The target is Csm2 from Bacillota, a subunit of type III CRISPR interference complexes. All structures and outcomes here are computed rather than measured, with each effect on binding inferred from a model of the complex.

Target sequence: MGYDARNNRSWGNGGQGRRQGYTTEAEPQIEISLAKHYCNKGQMLLPNGTADVYAGKFRNITNHQLRKILDQIKNFKSQSGKENFEKVRSQLFFLLPMAAYNAGRDRNLKPLYDFLHRHINEKSICEKQDLDVLDELFTSIIAYHAYNKVKG

Starting minibinder: SSKKLNPILKAAKQQAQQMMKQIRKNKNFSKKEEKEFESQLKSARKQFKEAIKKEAEKAGASEDEQEEALDIIDDMFDGMQIFLEYVFSSAAQ

In silico complex, binder last:
């Protein structure tokens, strides 16, 4: 069992009163194209990398809920080859209010909203390649999430 | 998942982990080698999904339990495909 004792001491990383009185705010939005932000594919895809870390944050979200988001991302990718990219990107942005609404009704979904809010905006999604990166990242998150569900 | 399906899922997880280790060790993938690994991934996915279906029928697992187990297999192997493509792309440089 790969339980990391350092994670039990994450509160000790700052050590001071940072945990008390703080709200845990969403990570800041990514303000450069995703293809540039994730140019290091190893850091994104390898164990303990970005996808693996998000899979841990999504531990209380079902694979069905995650697959619904992935299906929409793949649908927007498909449309980007048939329609004006700006129109497709505007449709992609509707994931944010939907995810916020869902997170308001189910607190387990907040990490998914936070992820989408961080990765989807006019600066991070500039061209088709950025959608490819989003798909690749989210598919990898779901893969690690599936690994985490299998006992042993 | 049911007690009867979990051993199959564990075997699939272990094989996926072994294949990831093999893929990571290759510094110079040929096109032929990538194709061979893709074939191995496809075959393993098919074998594990068939094993799940057979055991679920035998053990009387619910349709939901079977669907979840099949989804876990697909999710793990989809990630393996992305990883293979990453390593091949890096080796082609």
């Amino acid at each position: 069992m790969g339980y990391d004792a350092r994670n039990n001491r994450s509160w000790g990383n700052g050590g001071q009163g940072r945990r008390q009185g703080y709200t845990t705010e969403a990570e800041p939005q990514i303000e450069i194209s995703l293809a540039k932000h994730y140019c290091n594919k190893g850091q994104m895809l390898l164990p303990n990398g970005t996808a693996d870390v998000y899979a841990g944050k999504f531990r209380n979200i079902t694979n069905h809920q995650l697959r619904k988001i992935l299906d929409q991302i793949k649908n927007f990718k498909s449309q980007s080859g048939k329609e004006n990219f700006e129109k497709v990107r505007s449709q992609l942005f509707f994931l944010l209010p939907m995810a916020a609404y869902n997170a308001g009704r189910d607190r387990n979904l907040k990490p998914l909203y936070d992820f989408l809010h961080r990765h989807i905006n006019e600066k991070s999604i500039c061209e088709k390649q950025d959608l490819d990166v989003l798909d690749e990242l989210f598919t990898s998150i779901i893969a690690y999430h599936a690994y985490n569900k299998v006992k042993g | 998942s049911s007690k009867k399906l979990n051993p199959i899922l564990k075997a699939a997880k272990q094989q996926a982990q072994q294949m990831m280790k093999q893929i990571r060790k290759n510094k110079n993938f040929s096109k032929k080698e990538e194709k061979e690994f893709e074939s191995q991934l496809k075959s393993a996915r098919k074998q594990f999904k068939e094993a799940i279906k057979k055991e679920a029928e035998k053990a009387g697992a619910s349709e939901d339990e079977q669907e979840e187990a099949l989804d876990i297999i697909d999710d793990m192997f989809d990630g393996m495909q992305i990883f293979l493509e990453y390593v091949f792309s890096s080796a082609a440089q």

The binder has three helices and meets the target with the first and third. On helix 1, Leu9, Lys10, Lys13, Ala16 and Gln17 lie along the target's C-terminal stretch from Tyr147 to Gly152, with Lys13 hydrogen-bonding to its backbone. On helix 3, Asp71 and Asp75 form salt bridges with target Arg67, Met76 covers target Ala146 and Tyr147, and Ile82, Phe83 and Tyr86 gather around target Leu45 and Leu46. Each variant is compared with the reference, the best design so far.

What does R24Y/M76Y/Y86V do? The binder's Arg24 rests on target Leu46, Met76 on Ala146 and Tyr147, and Tyr86 on Lys41, Gly42 and Leu45. The modelled interaction gets much weaker. The binder adopts another pose, with Tyr24 off the target, Tyr76 on target Val150 and Val86 on Thr139. Abandoning the original contacts in several places probably unseats it.

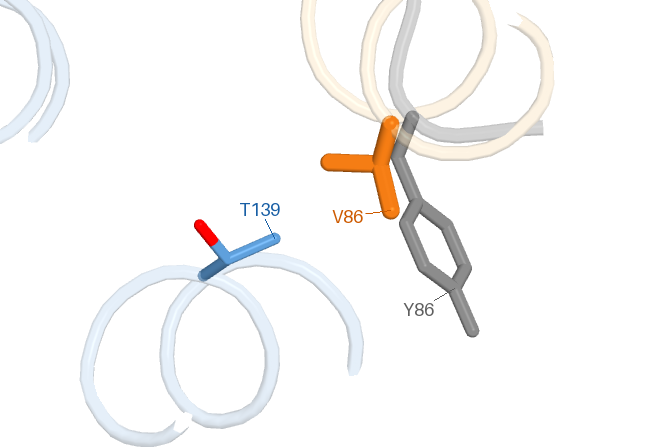
Y86V near target Thr139, with the old binder laid onto the new pose; in close-ups the old side chain is gray, the new one orange and target residues blue. Dashes in these pictures mark polar contacts in a single prediction; the discussion ignores those that don't recur across predictions.

How does E68I/M76N/Y86L fare? Besides Met76 and Tyr86, it alters Glu68, which only grazes target Lys149. Predicted binding is greatly reduced. The model cannot place the binder reliably, so new contacts are unknown, but polar asparagine is plausibly a poor match for the greasy surface under Met76.

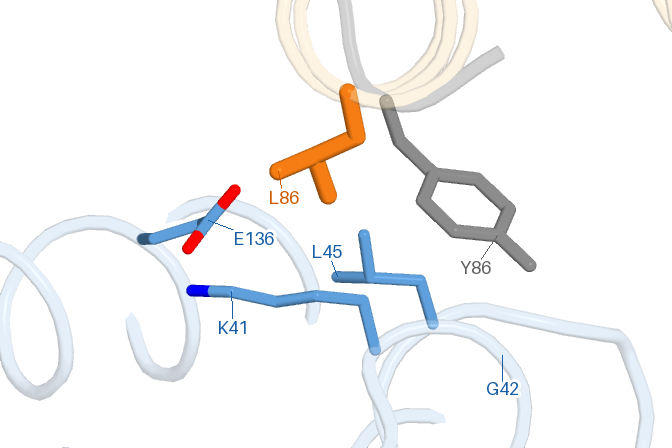
Y86L laid onto the earlier pose, with target Lys41, Gly42, Leu45 and Glu136.

What about K10R/M76L? Lys10 touches the target's terminal Gly152, and Met76 its Ala146 and Tyr147. Predicted binding is essentially unchanged. Arg10 hydrogen-bonds to the backbone of target Lys151, and Leu76 keeps methionine's partners, suggesting that another aliphatic side chain can serve here.

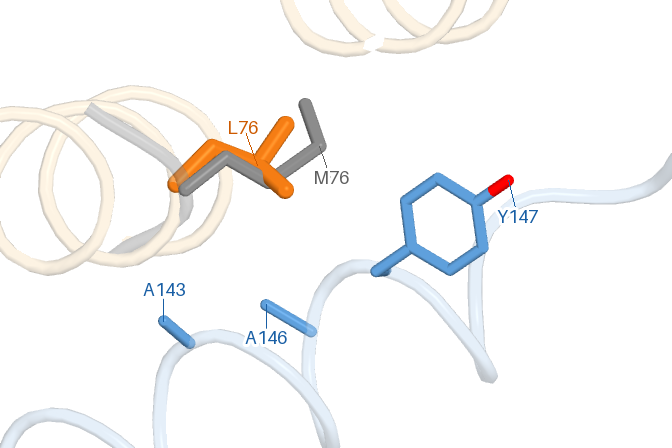
M76L beside target Ala143, Ala146 and Tyr147.

What happens with Q17N/M76L/I82W? Gln17 and Met76 both meet target Tyr147, while Ile82 nestles among Leu45, Glu136 and Thr139. This variant is predicted to bind far more weakly. The pose shifts, Asn17 hydrogen-bonds to Tyr147, and Trp82 loses Leu45. Since Leu76 was tolerated before, tryptophan's bulk is a likely cause, though Q17N may contribute.

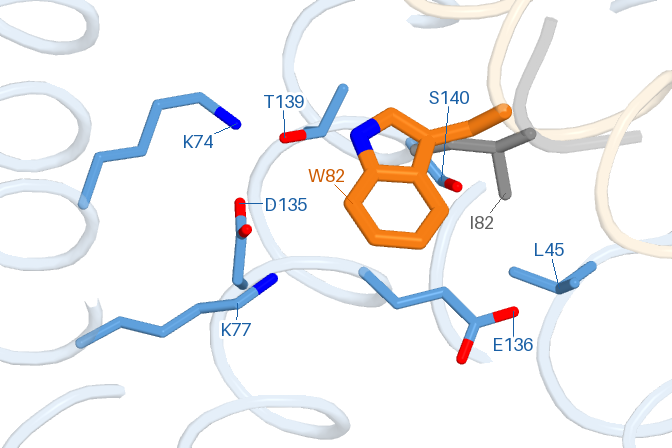
I82W among target residues including Leu45, Glu136 and Thr139.

What comes of N6M/K58A? Asn6 skims target Val150 and Lys151, and Lys58 on helix 2 has no lasting partner on the target. The predicted effect is neutral. Met6 settles against Val150, but this hydrophobic contact at the rim apparently adds little.

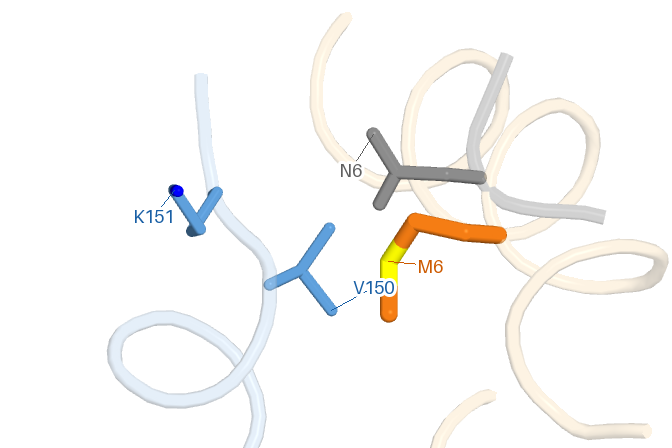
N6M next to target Val150 and Lys151.

How does the binder respond to K10A/R24Q/D75P? Lys10 touches target Gly152, Arg24 touches Leu46, and Asp75 pairs with Arg67 while leaning on Ile142. The variant underperforms in silico. Ala10 and Gln24 only brush the target, Pro75 keeps Ile142 without the salt bridge, and the binder's Ala16 and Met76 slip off Tyr147. Proline lacks a backbone NH and may distort helix 3.

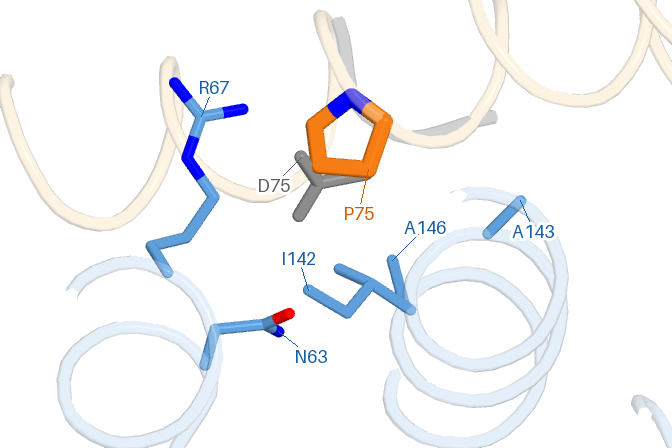
D75P with target Asn63, Arg67, Ile142, Ala143 and Ala146.

What follows from K10H/Y86R? Lys10 lies against target Gly152, and Tyr86 against Lys41, Gly42 and Leu45. The modelled interaction gets weaker. Yet His10 hydrogen-bonds to the Gly152 backbone, and Arg86 trades Gly42 for a salt bridge with target Glu136. Exposed polar bonds compete with water and may not make up for an aromatic ring.

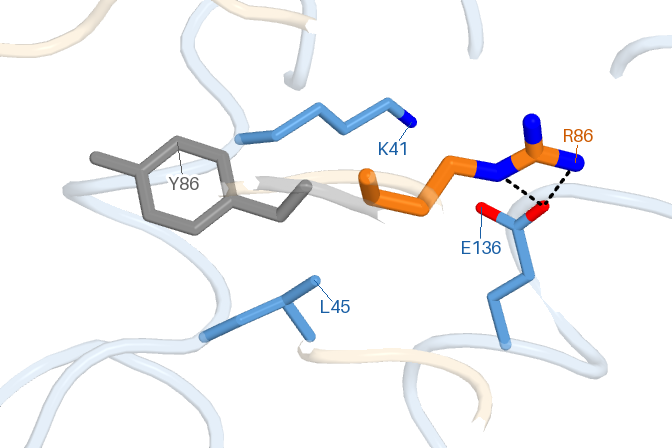
Y86R with target Lys41, Leu45 and Glu136, the old binder laid onto the new pose.

Where does R24K/D71Y/Y86V lead? Arg24 contacts target Leu46, Asp71 pairs with Arg67, and Tyr86 covers the patch around Leu45. The predicted effect is strongly negative, and no dependable binding arrangement emerges. Every variant lacking Tyr86 has fallen behind, which hints that its ring matters, although it is never replaced alone.

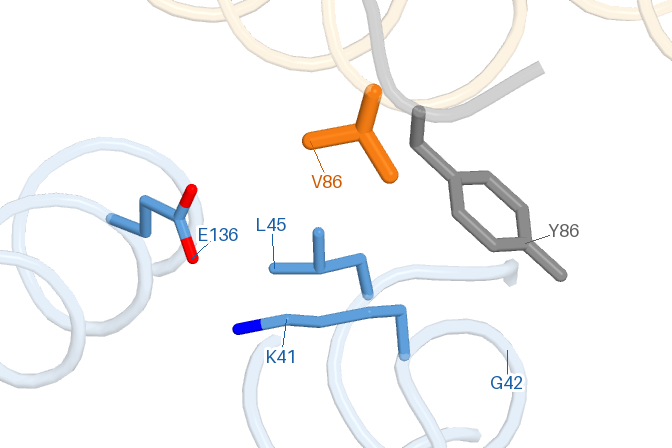
Y86V with target Lys41, Gly42, Leu45 and Glu136.

What is the effect of D75G/I82V? Asp75 meets target Arg67 and Ile142, while Ile82 meets Leu45, Glu136 and Thr139. Predicted binding is improved, and this variant becomes the reference. Val82 keeps the same partners, Gly75 lightly touches the target, and the binder's Glu68 now hydrogen-bonds to the backbone of target Asn63 and His64. Smaller residues may let helix 3 sit closer, though neither can be credited alone. The Asp75 salt bridge appears dispensable, so its loss is unlikely to explain the proline variant's result.

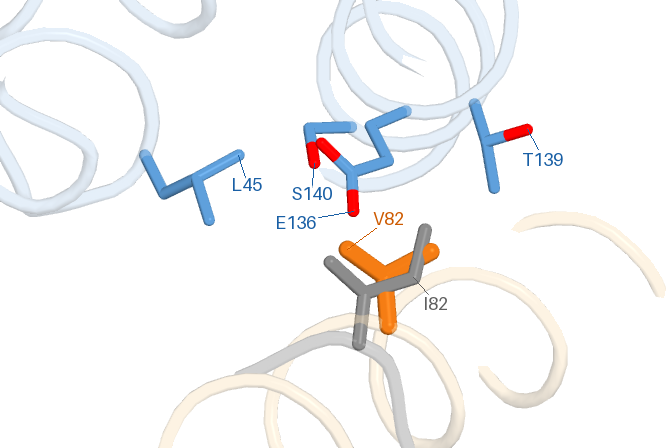
I82V with target Leu45, Glu136, Thr139 and Ser140.

What does K10R/Q18A bring? In the new reference, Lys10 only skirts target Val150, Lys151 and Gly152, and Gln18 stays clear of the target. The variant performs about equally in silico. Arg10 rests on Gly152, and the binder's Glu67 gains a hydrogen bond to target His64. The flexible target terminus may offer little reward for closer contact.

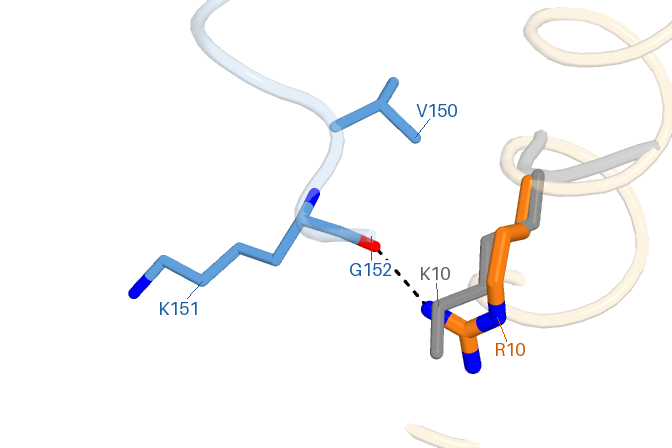
K10R near target Val150, Lys151 and Gly152.

And K10R/L41I/E67Q? Lys10 skims the target's tail, the binder's Leu41 is outside the interface, and its Glu67 lies against target His64. The variant is predicted to bind more tightly and takes over as the reference. Arg10 contacts target Lys151 and Gly152, Gln67 stays on His64, and Asp71 loses its salt bridge to target Arg67. The contacts do not explain the gain. K10R accompanied no change before, so removing the charge at binder position 67 or repacking around Ile41 may be involved.

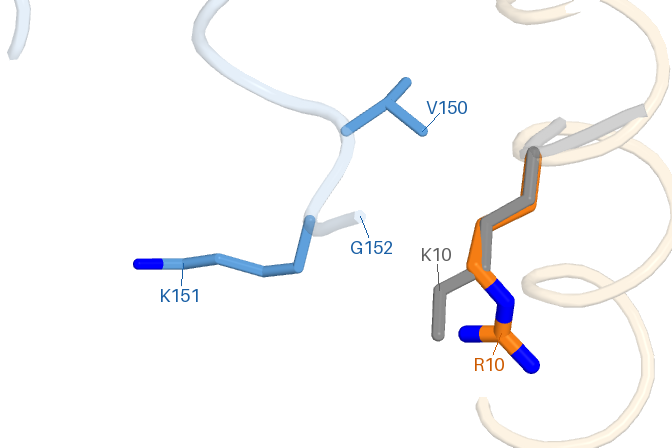
K10R beside the target's Val150, Lys151 and Gly152.

How does K4A/A51Q turn out? Neither Lys4 nor Ala51 has a persistent contact with the target. Predicted binding holds level. The new residues also stay outside the interface, which probably accounts for the result.

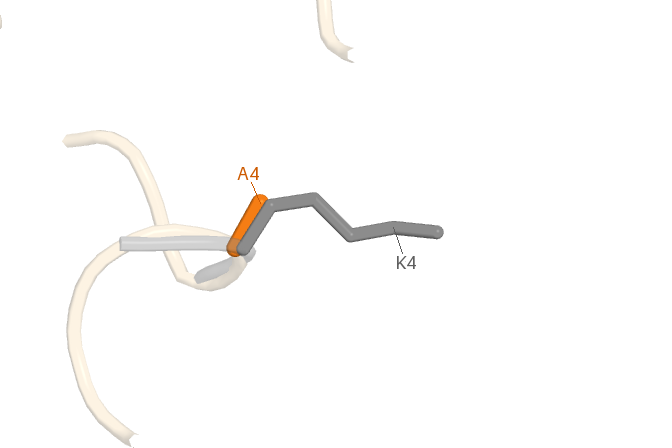
K4A, with no target residue close enough to draw.

What changes with N6M/M20V/F29Y? In this reference, Asn6 and the loop residue Phe29 are off the target, and Met20 just brushes target Tyr147. The modelled interaction stays about as strong. Met6 again finds target Val150, Val20 remains marginal, and Tyr29 stays away, so all three positions seem peripheral.

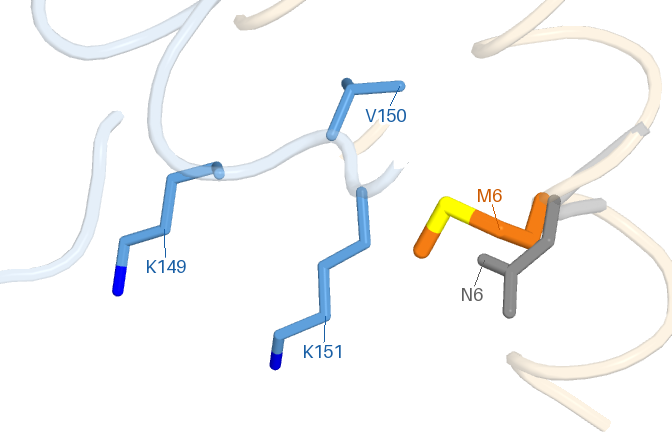
N6M with target Lys149, Val150 and Lys151.

What does A16I/E68L/D71H produce? Ala16 sits against target Tyr147. Glu68 touches Thr62 and hydrogen-bonds to the backbone of Asn63 and His64, while Asp71 hydrogen-bonds to His64 and touches Arg67. Predicted binding is sharply reduced. The pose moves, Ile16 and Leu68 leave the target, His71 hardly reaches it, and the binder's Gln67 and Ile72 lose contacts too. Leucine cannot make glutamate's hydrogen bonds, which probably loosens this end, and isoleucine may be too large beside Tyr147.

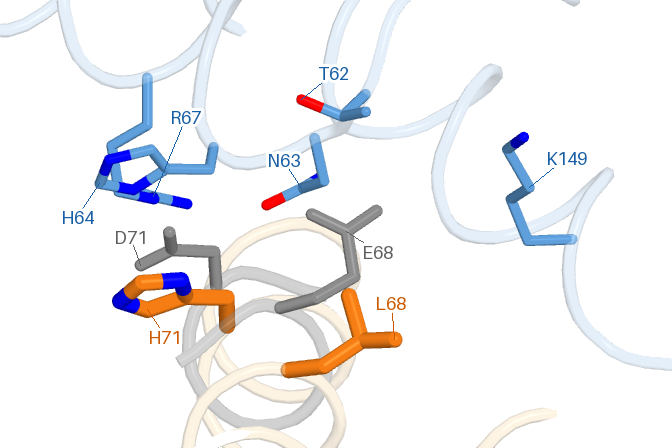
D71H and E68L with target Thr62, Asn63, His64, Arg67 and Lys149.

How does N6M/D64E compare? Neither Asn6 nor the binder's Asp64 holds on to the target. There is no appreciable predicted effect. Glu64 remains unengaged and Met6 reaches target Val150, a contact that once more seems to count for little.

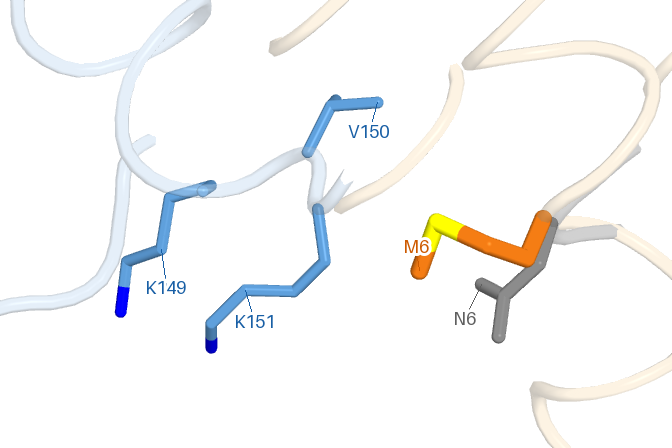
N6M alongside target Lys149, Val150 and Lys151.

What about F29Y/S39N? Phe29 in the loop and Ser39 on helix 2 both lie outside the interface. In silico, the variant is on a par with the reference. Neither new residue engages the target, and these modest changes presumably leave the fold intact.

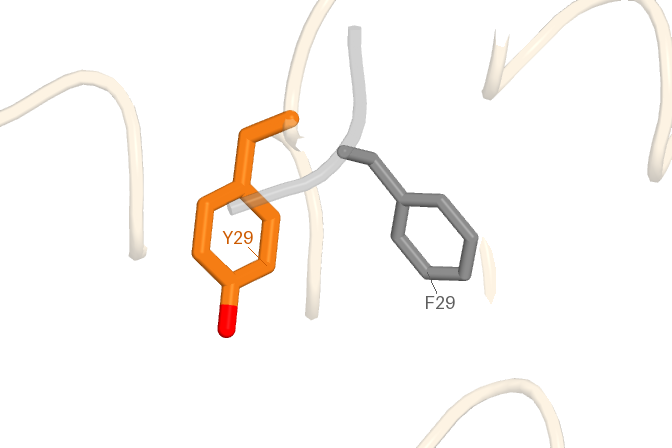
F29Y, with no target residue near enough to show.

What results from L9Y/Q67L? Leu9 rests on target Val150, and the binder's Gln67 on target His64. The variant is predicted to bind more weakly. Both new residues keep those partners, so the contacts give no clear reason. Tyrosine may fit Val150 less snugly, or leucine may suit the polar surroundings of His64 less well.

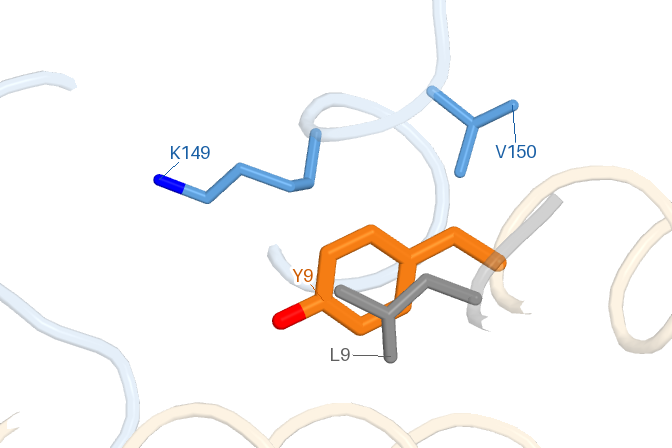
L9Y beside target Lys149 and Val150.

The best design overall carries K10R/L41I/E67Q/D75G/I82V. It is predicted to bind more tightly than the start, with a confidently modelled interface in which the binder's Asp78 supplies the salt bridge to target Arg67.

Final sequence: SSKKLNPILRAAKQQAQQMMKQIRKNKNFSKKEEKEFESQIKSARKQFKEAIKKEAEKAGASEDEQQEALDIIDGMFDGMQVFLEYVFSSAAQ

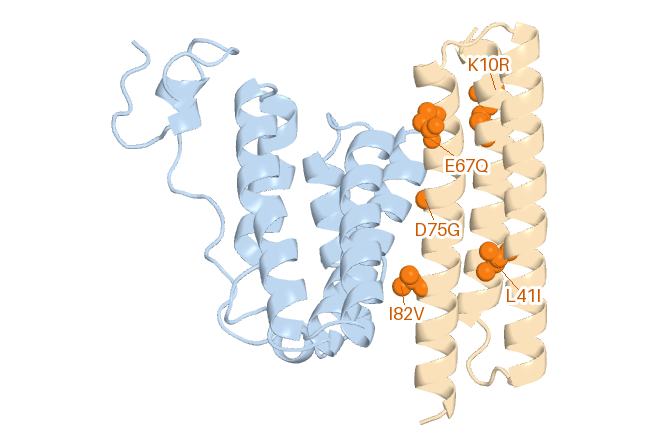
The final complex, with the target pale blue, the binder pale orange and side chains that differ from the start as orange spheres.

What does this target want from a binder? The predictions favor contact in three regions, though grouped replacements leave individual contributions uncertain. Around target Ala146, Tyr147 and Val150, they favor aliphatic side chains at binder positions 9 and 76, a small Ala16, and Lys13 bonding to the backbone. Around target Asn63, His64 and Arg67, they favor polar partners: Gln67, the hydrogen-bonding Glu68 and Asp71, and an acidic Asp78. Around target Leu45, Leu46 and Thr139, they favor a compact Val82, paired with Gly75 further up the helix, beside the aromatic Phe83 and Tyr86.

The predictions argue against proline within helix 3, a bulky residue at 82, asparagine or tyrosine at 76, hydrophobic residues at 68, and giving up Tyr86. Extra contacts from position 6 and most replacements outside the interface leave predicted binding about where it was.